# Reading a Minibinder Interface on the Endoribonuclease YbeY

The target is YbeY from Mycoplasmatota, an endoribonuclease involved in ribosomal RNA processing.

Target sequence: MINHFDLKKVPPSIKEDFSEILKIINQCFSSHFKVKNNLFYELSFVSEKQSLQLNSSLRNKEYVADIISVCLWENAEIITPLLGEIFICSKKIAKDAIKYDVNFWYLLIRMIIHGLLHLLEFDHEQSDAYEYVTLTIQEQIVNKVIKTAKKKIWKNQELLSLLG

Starting minibinder: ESRRRRRALRARRRFREAKEQAADEFSPARQPDGRLNLDGLTEAQRRVLAELVEAFEAYINDRVGRTPPDGRTVLLRIAAR

Predicted structure:
Amino acid sequence: MINHFDLKKVPPSIKEDFSEILKIINQCFSSHFKVKNNLFYELSFVSEKQSLQLNSSLRNKEYVADIISVCLWENAEIITPLLGEIFICSKKIAKDAIKYDVNFWYLLIRMIIHGLLHLLEFDHEQSDAYEYVTLTIQEQIVNKVIKTAKKKIWKNQELLSLLG
Amino acid sequence: ESRRRRRALRARRRFREAKEQAADEFSPARQPDGRLNLDGLTEAQRRVLAELVEAFEAYINDRVGRTPPDGRTVLLRIAAR
Repeated sequence: MINHFDLKKVPPSIKEDFSEILKIINQCFSSHFKVKNNLFYELSFVSEKQSLQLNSSLRNKEYVADIISVCLWENAEIITPLLGEIFICSKKIAKDAIKYDVNFWYLLIRMIIHGLLHLLEFDHEQSDAYEYVTLTIQEQIVNKVIKTAKKKIWKNQELLSLLG
Repeated sequence: ESRRRRRALRARRRFREAKEQAADEFSPARQPDGRLNLDGLTEAQRRVLAELVEAFEAYINDRVGRTPPDGRTVLLRIAAR
């Protein structure tokens, strides 16, 4: 999988390591599903205000979301390799990481993989069973990302703390 | 063309059916703590996940390289956590 994102809009606190983490996510995701073709998605970091506006206008919900996945083509029988967009609110993820006492990078990686699964029509809102299937696959890929990342050298101290 | 489209439609249907089969195998298997023990999957659960991955591979590899649809259907998915 290949993604497009604006490096200038990556939060400064993660900027040095984010591109390499995203490469690992794309590799582990493609490997898990044996994807033979290049598939594209767009990834954007948004403010809490932008997240709220997107969630309100697109879903009629009135809260700040960690991540929003917009599938550009759901009911078409044949699509381009562009799957859609993922909007990430890193500030909300940072707040949730503190609230739940989890590592920020762990939660960021998990949320990106979650968003990718949504772009690929893995749903969790139909029933608890669908949720469990999707979360099982999500955690399998998260574990592969962590295992692969442990083999590399990183600059971010909180990321090093995760990888231990 | 038309042959490729029919194959893509069949692959998408197979993927949707595989999702339903996997969901059936996990129902009513809600874990009490919400955490997932990947080592604790039954052989039946492992089999339906493998089938789902296989169906997805067929589906996604047929999606590539076509003209975009005439309209968009926007489907929002939000990570809850």

The site combines several surfaces of the target. F33, L120 and F122 offer apolar and aromatic surface, and K34 and K36 add positive charge nearby. The loop from L72 to P81 carries E74 and E77, while E121 and D123 supply more negative charge. A long stretch from D128 to N143 presents Y130, Y132, V133, L135 and I137 among polar neighbors. The binder meets this site with two helices, the loop joining them and a tail.

All structures and outcomes here are computed, not measured, so real binding remains unknown. Each candidate is compared with the parent sequence, meaning the best one so far, which changes only when a candidate surpasses it.

## 1. Position 63

What happens when R63, in the binder's helix 2, becomes H (R63H)?

Prediction: the swap is predicted to improve binding, and H63 joins the parent sequence. R63 lies against W73 and I79 of the target; H63 instead meets E77, I78 and I79. Nearby, binder E57 gains a hydrogen bond to the backbone of K34, and I60 trades L39 for V35. A plausible reason is that the compact, polar ring of H suits this mix of acidic and apolar residues.

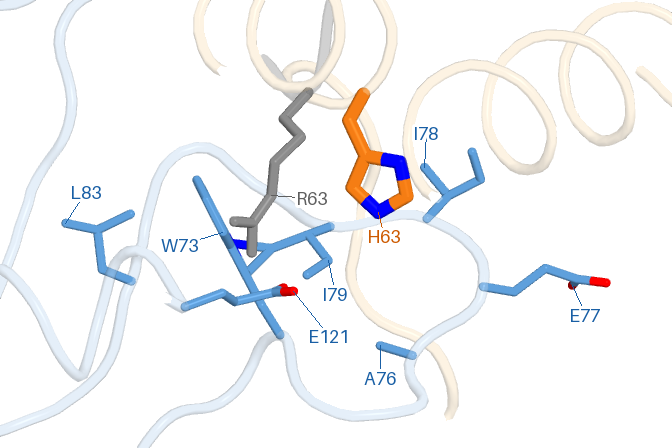
Close-up of R63H with W73, E77, I78 and I79 among the target residues drawn; the old side chain is gray, the new one orange and the target blue. Only one of the repeated predictions is pictured each time, with dashes for its possible hydrogen bonds; the description keeps to bonds found in a majority of the models.

## 2. Position 19

What if K19, in helix 1, becomes F (K19F)?

Prediction: this candidate is predicted to bind better, so F19 is carried forward. K19 hydrogen-bonds to the backbone of E121. F19 gives that up and rests against F122, Y130 and V133, while the neighboring binder residue R16 now makes a hydrogen bond to the E121 backbone. The likely benefit is an apolar, aromatic side chain on a largely apolar, aromatic patch.

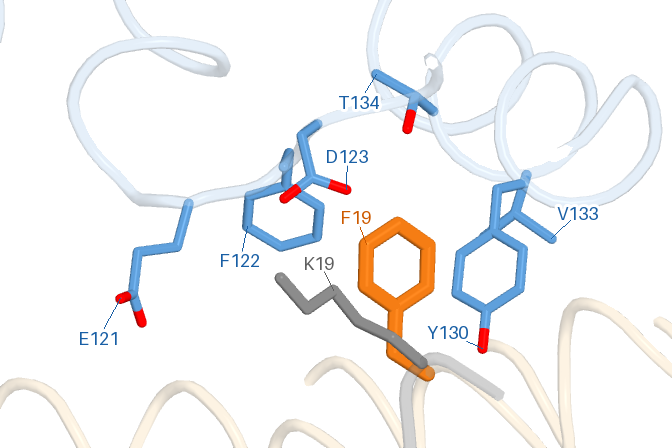
Close-up of K19F, with E121, F122, Y130 and V133 among the target residues drawn.

## 3. Position 12

Can R12, in helix 1, be replaced by Y (R12Y)?

Prediction: the swap is expected to hurt binding badly, and the parent sequence stays. R12 forms a salt bridge with the target's E121. Y12 touches A76 and F122 instead, and the modelled binder shifts, with L38 losing T136 and I60 losing V35. The probable cost is the positive charge that answered E121, which Y cannot replace.

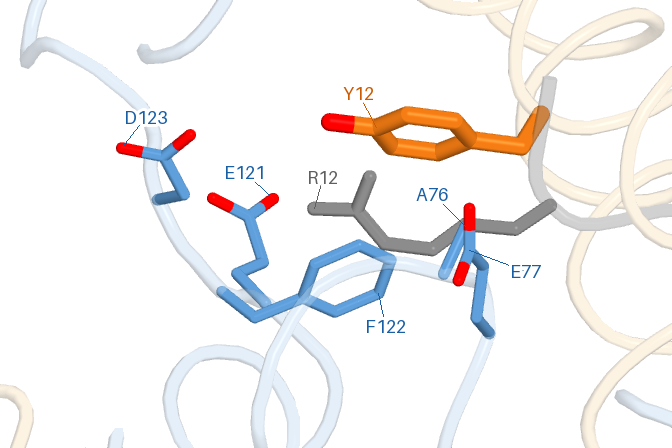
Close-up of R12Y, with A76, E77, E121, F122 and D123 of the target drawn.

## 4. Position 26

Does F26, in the loop between the helices, tolerate one added hydroxyl (F26Y)?

Prediction: the candidate is predicted to bind far worse, and F26 is retained. F26 sits against Y132, V133 and T136; Y26 keeps the first two but loses T136. Farther away, a backbone hydrogen bond between binder G65 and I79 disappears, as does the salt bridge from R77 to D123. The extra polar group may fit poorly here, though the local contacts hardly account for so large a drop.

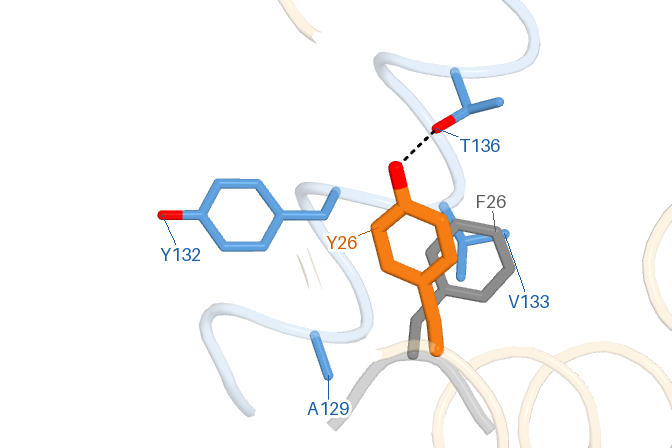
Close-up of F26Y, with A129, Y132, V133 and T136 of the target drawn.

## 5. Positions 16, 56, 60 and 68

What do R16N, F56Y, I60W and P68N do together?

Prediction: the combination is computed to be strongly unfavorable, and none of it is kept. In the parent sequence, R16 pairs with D123 and hydrogen-bonds to the E121 backbone. F56 fills space beside F33, L120 and F122; I60 covers V35, L39 and L120; P68, in the tail, meets T80. The model cannot place this candidate reliably, so its new contacts are unreadable. Losing the R16 charge could contribute, but the four effects cannot be separated.

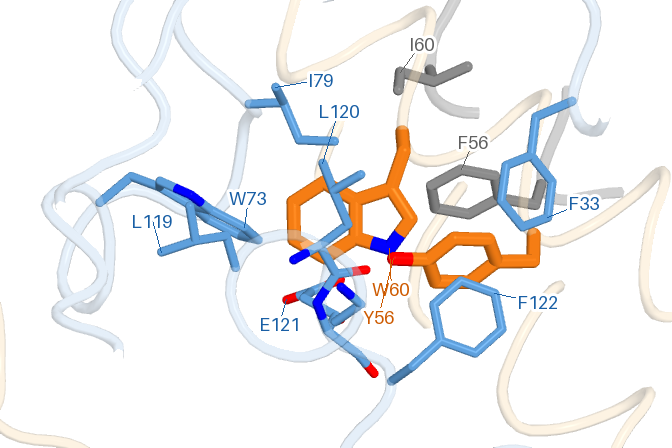
Close-up of I60W and F56Y laid onto the earlier design's pose, with F33, W73, L120 and F122 among the target residues drawn.

## 6. Positions 12, 71, 76 and 81

What if R12Y returns alongside three tail swaps, G71N, L76W and R81W?

Prediction: this candidate is predicted to bind far worse, leaving the parent sequence unchanged. Y12 again loses the salt bridge with E121, this time without finding a lasting partner. L76 touches V70, but W76 does not. Positions 71 and 81 have no stable contact before or after. Since R12Y alone is already very unfavorable, the lost charge may explain much of the result; the tail swaps remain unjudged.

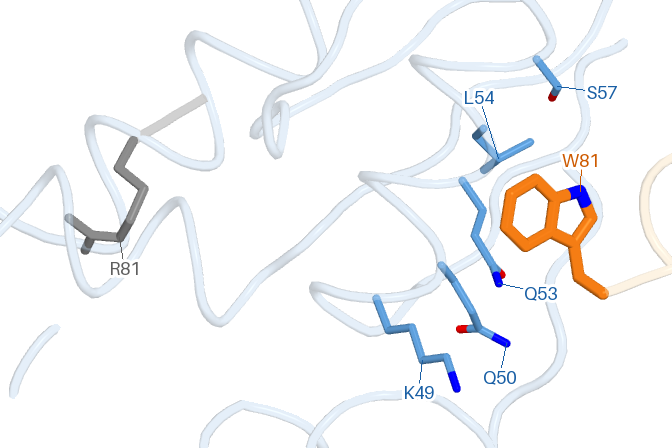
Close-up of R81W, with the old binder laid onto the new pose and K49, Q50, Q53, L54 and S57 of the target drawn.

## 7. Position 74

Does a negative charge matter at V74, in the tail (V74E)?

Prediction: the swap is expected to make almost no difference, and V74 stays. V74 only grazes the target's own E74, and the new side chain has no lasting contact. The tail rearranges: binder R72 forms a salt bridge with E42 and T67 reaches L82, while R77 loses D123. These gains and losses may roughly cancel.

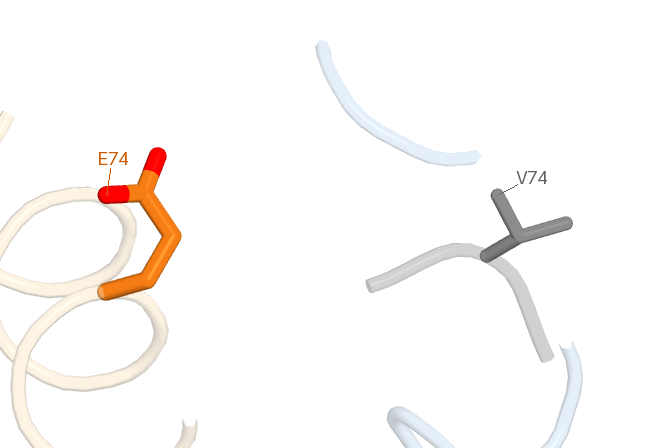
Close-up of V74E, with the old binder laid onto the new pose; no target residue is close enough to be drawn.

## 8. Position 56

How much side chain does position 56, in helix 2, need (F56V)?

Prediction: the swap is predicted to impair binding, and F56 remains. F56 touches F33, L120 and F122; V56 still reaches F33 and F122 but not L120. Elsewhere, the G65 hydrogen bond to I79 and the R77 salt bridge to D123 are lost. The smaller, non-aromatic V probably fills this apolar pocket less completely.

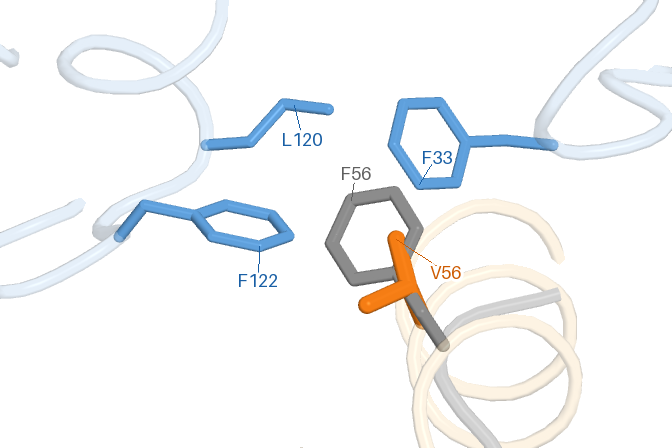
Close-up of F56V, with F33, L120 and F122 of the target drawn.

## 9. Positions 1, 23, 30 and 36

What do E1M, A23V, R30Y and L36P do as a set?

Prediction: the set is predicted to bind better, and all four swaps enter the parent sequence. Position 1 touches nothing on the target either way. In helix 1, V23 keeps A23's neighbors, A129 and Y130. In the connecting loop, R30 has no stable partner, whereas Y30 meets Y132 and L135. L36 touches Y132; P36 also reaches L135, T136 and E139. Some tail contacts vanish, including R77 with D123. Added apolar and aromatic surface in the loop may help, but no single swap can claim the gain.

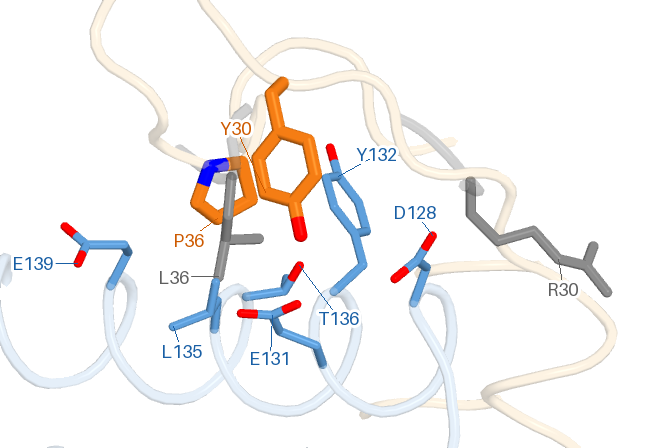
Close-up of L36P and R30Y, with the old binder laid onto the new pose and Y132, L135, T136 and E139 among the target residues drawn.

## 10. Position 57

Can E57, in helix 2, become aromatic (E57Y)?

Prediction: the swap is computed to be very unfavorable, so E57 stays. E57 lies beside F33 and K34. Y57 leaves F33 and sits against K34 and K36, and the modelled binder moves. The likely problem is the loss of a negative charge next to positively charged lysines.

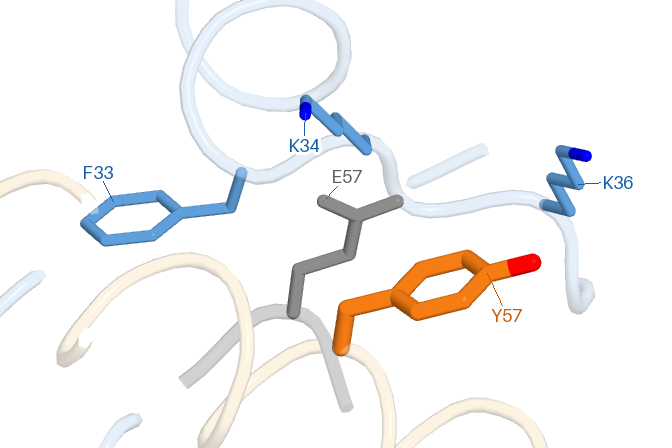
Close-up of E57Y, with F33, K34 and K36 of the target drawn.

## 11. Positions 26, 56, 66 and 75

What follows from F26R, F56Y, R66Y and L75V together?

Prediction: binding is expected to suffer severely, and the parent sequence stands. F26 rests on Y132 and V133, and F56 on F33, L120 and F122. In the tail, R66 and L75 make only glancing contact, the first with N37 and I79, the second with E74 and I78. No dependable placement emerges for the new side chains. A charged R facing the apolar surface that F26 covers may be costly, but the combination hides each swap's share.

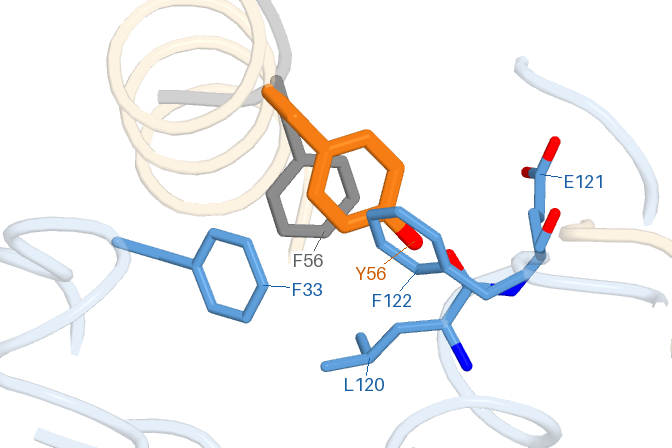
Close-up of F56Y laid onto the earlier design's pose, with F33, L120, E121 and F122 of the target drawn.

## 12. Positions 29, 41, 49 and 53

Can A29T, L41K, L49I and V53M be accepted together?

Prediction: the candidate is predicted to bind far worse and is set aside. In the connecting loop, A29 makes a backbone hydrogen bond to Y132, while T29 merely brushes that residue. K41 finds T136, where L41 only skimmed Q140. In helix 2, I49 holds I137 more loosely than L49, and M53 keeps V53's neighbors, H32 and F33. Losing the hydrogen bond to Y132 may matter, though nothing isolates it.

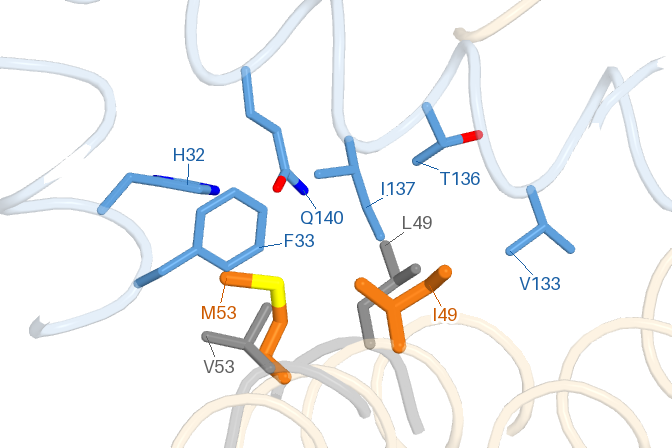
Close-up of V53M and L49I, with H32, F33, T136 and I137 among the target residues drawn.

## 13. Positions 15, 20, 29 and 78

What happens with F15I, E20R, A29G and I78E?

Prediction: the set is computed to be highly unfavorable, and the parent sequence continues. In helix 1, F15 touches F122 but I15 does not; position 20 just grazes Y130 either way. G29 loses the backbone hydrogen bond to Y132. In the tail, I78 covers V70 and L72, while E78 contacts neither. Placing a charge near that apolar pair is one likely penalty, but the blame cannot be divided.

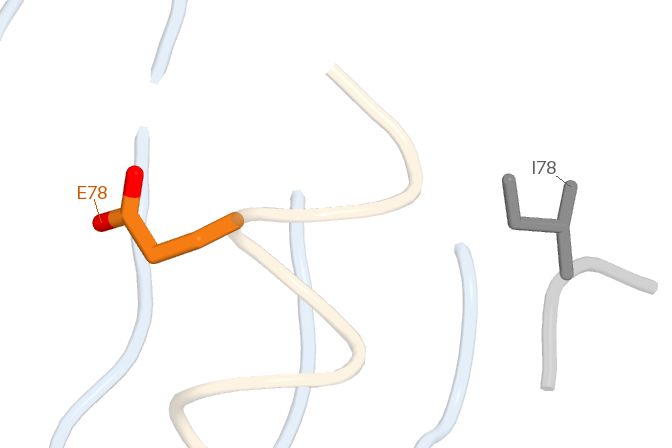
Close-up of I78E, with the old binder laid onto the new pose; no target residue is close enough to be drawn.

## 14. Position 64

Is the full side chain of V64, just after helix 2, needed (V64A)?

Prediction: the swap is expected to leave binding essentially unchanged, and V64 is kept. V64 meets L39, W73 and I79 and makes a backbone hydrogen bond to N37. A64 still touches N37 and L39 but loses W73 and I79. Binder R81 gains a salt bridge with D66, which may offset the smaller apolar surface.

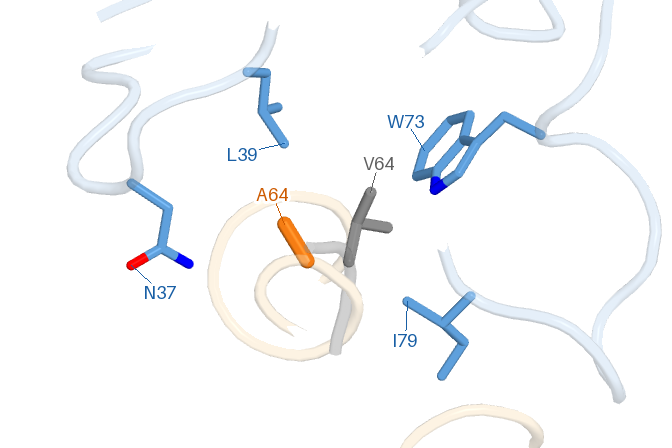
Close-up of V64A, with N37, L39, W73 and I79 of the target drawn.

## 15. Position 38

Can L38, in the connecting loop, carry a positive charge (L38K)?

Prediction: the swap is predicted to impair binding greatly, and L38 stays. L38 lies against T136, E139 and Q140; K38 holds none of them, despite the acidic E139. Binder P28 also leaves D128 and Y132, and A29 loses its backbone hydrogen bond to Y132. The apolar side chain appears to suit this spot better than a charged one.

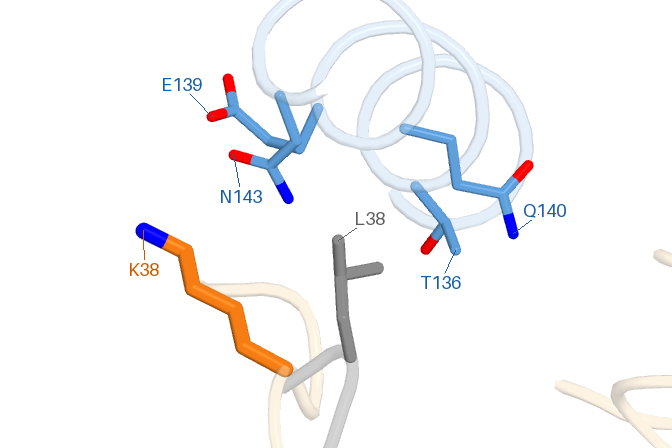
Close-up of L38K, with T136, E139, Q140 and N143 of the target drawn.

## The resulting design

The overall best is the candidate from trial 9, which combines R63H, K19F, E1M, A23V, R30Y and L36P. It is predicted to bind far better than the starting design.

Final sequence: MSRRRRRALRARRRFREAFEQAVDEFSPAYQPDGRPNLDGLTEAQRRVLAELVEAFEAYINDHVGRTPPDGRTVLLRIAAR

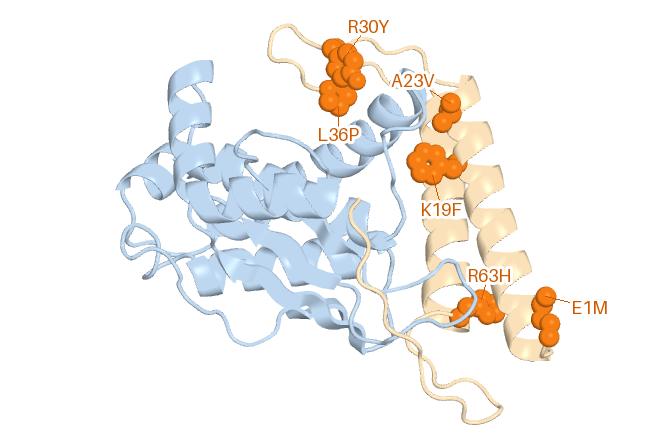
The whole final complex, with the target pale blue, the binder pale orange and the side chains that differ from the start shown as orange spheres.

## What this target wants from a binder

In helix 1, the predictions favor a positive charge at position 12, facing E121, and an aromatic, apolar F at 19 against F122, Y130 and V133. In helix 2, they favor F at 56 over the smaller V, and a negative charge at 57 beside K34.

In the connecting loop, they favor F at 26 near Y132 and V133, and apolar L at 38 near T136. Y30 and P36 look promising over Y132 and L135, but they were tested only as part of a set. The backbone hydrogen bond from A29 to Y132 looks worth preserving, with similar doubt.

H is favored over R at 63. Positions 64 and 74 tolerate the single swaps tried.

The predictions advise against removing the charges at 12 or 57, adding a hydroxyl at 26, or placing a lysine at 38. Losses in mixed sets, such as those with F15I or I78E, are weaker evidence about any one position.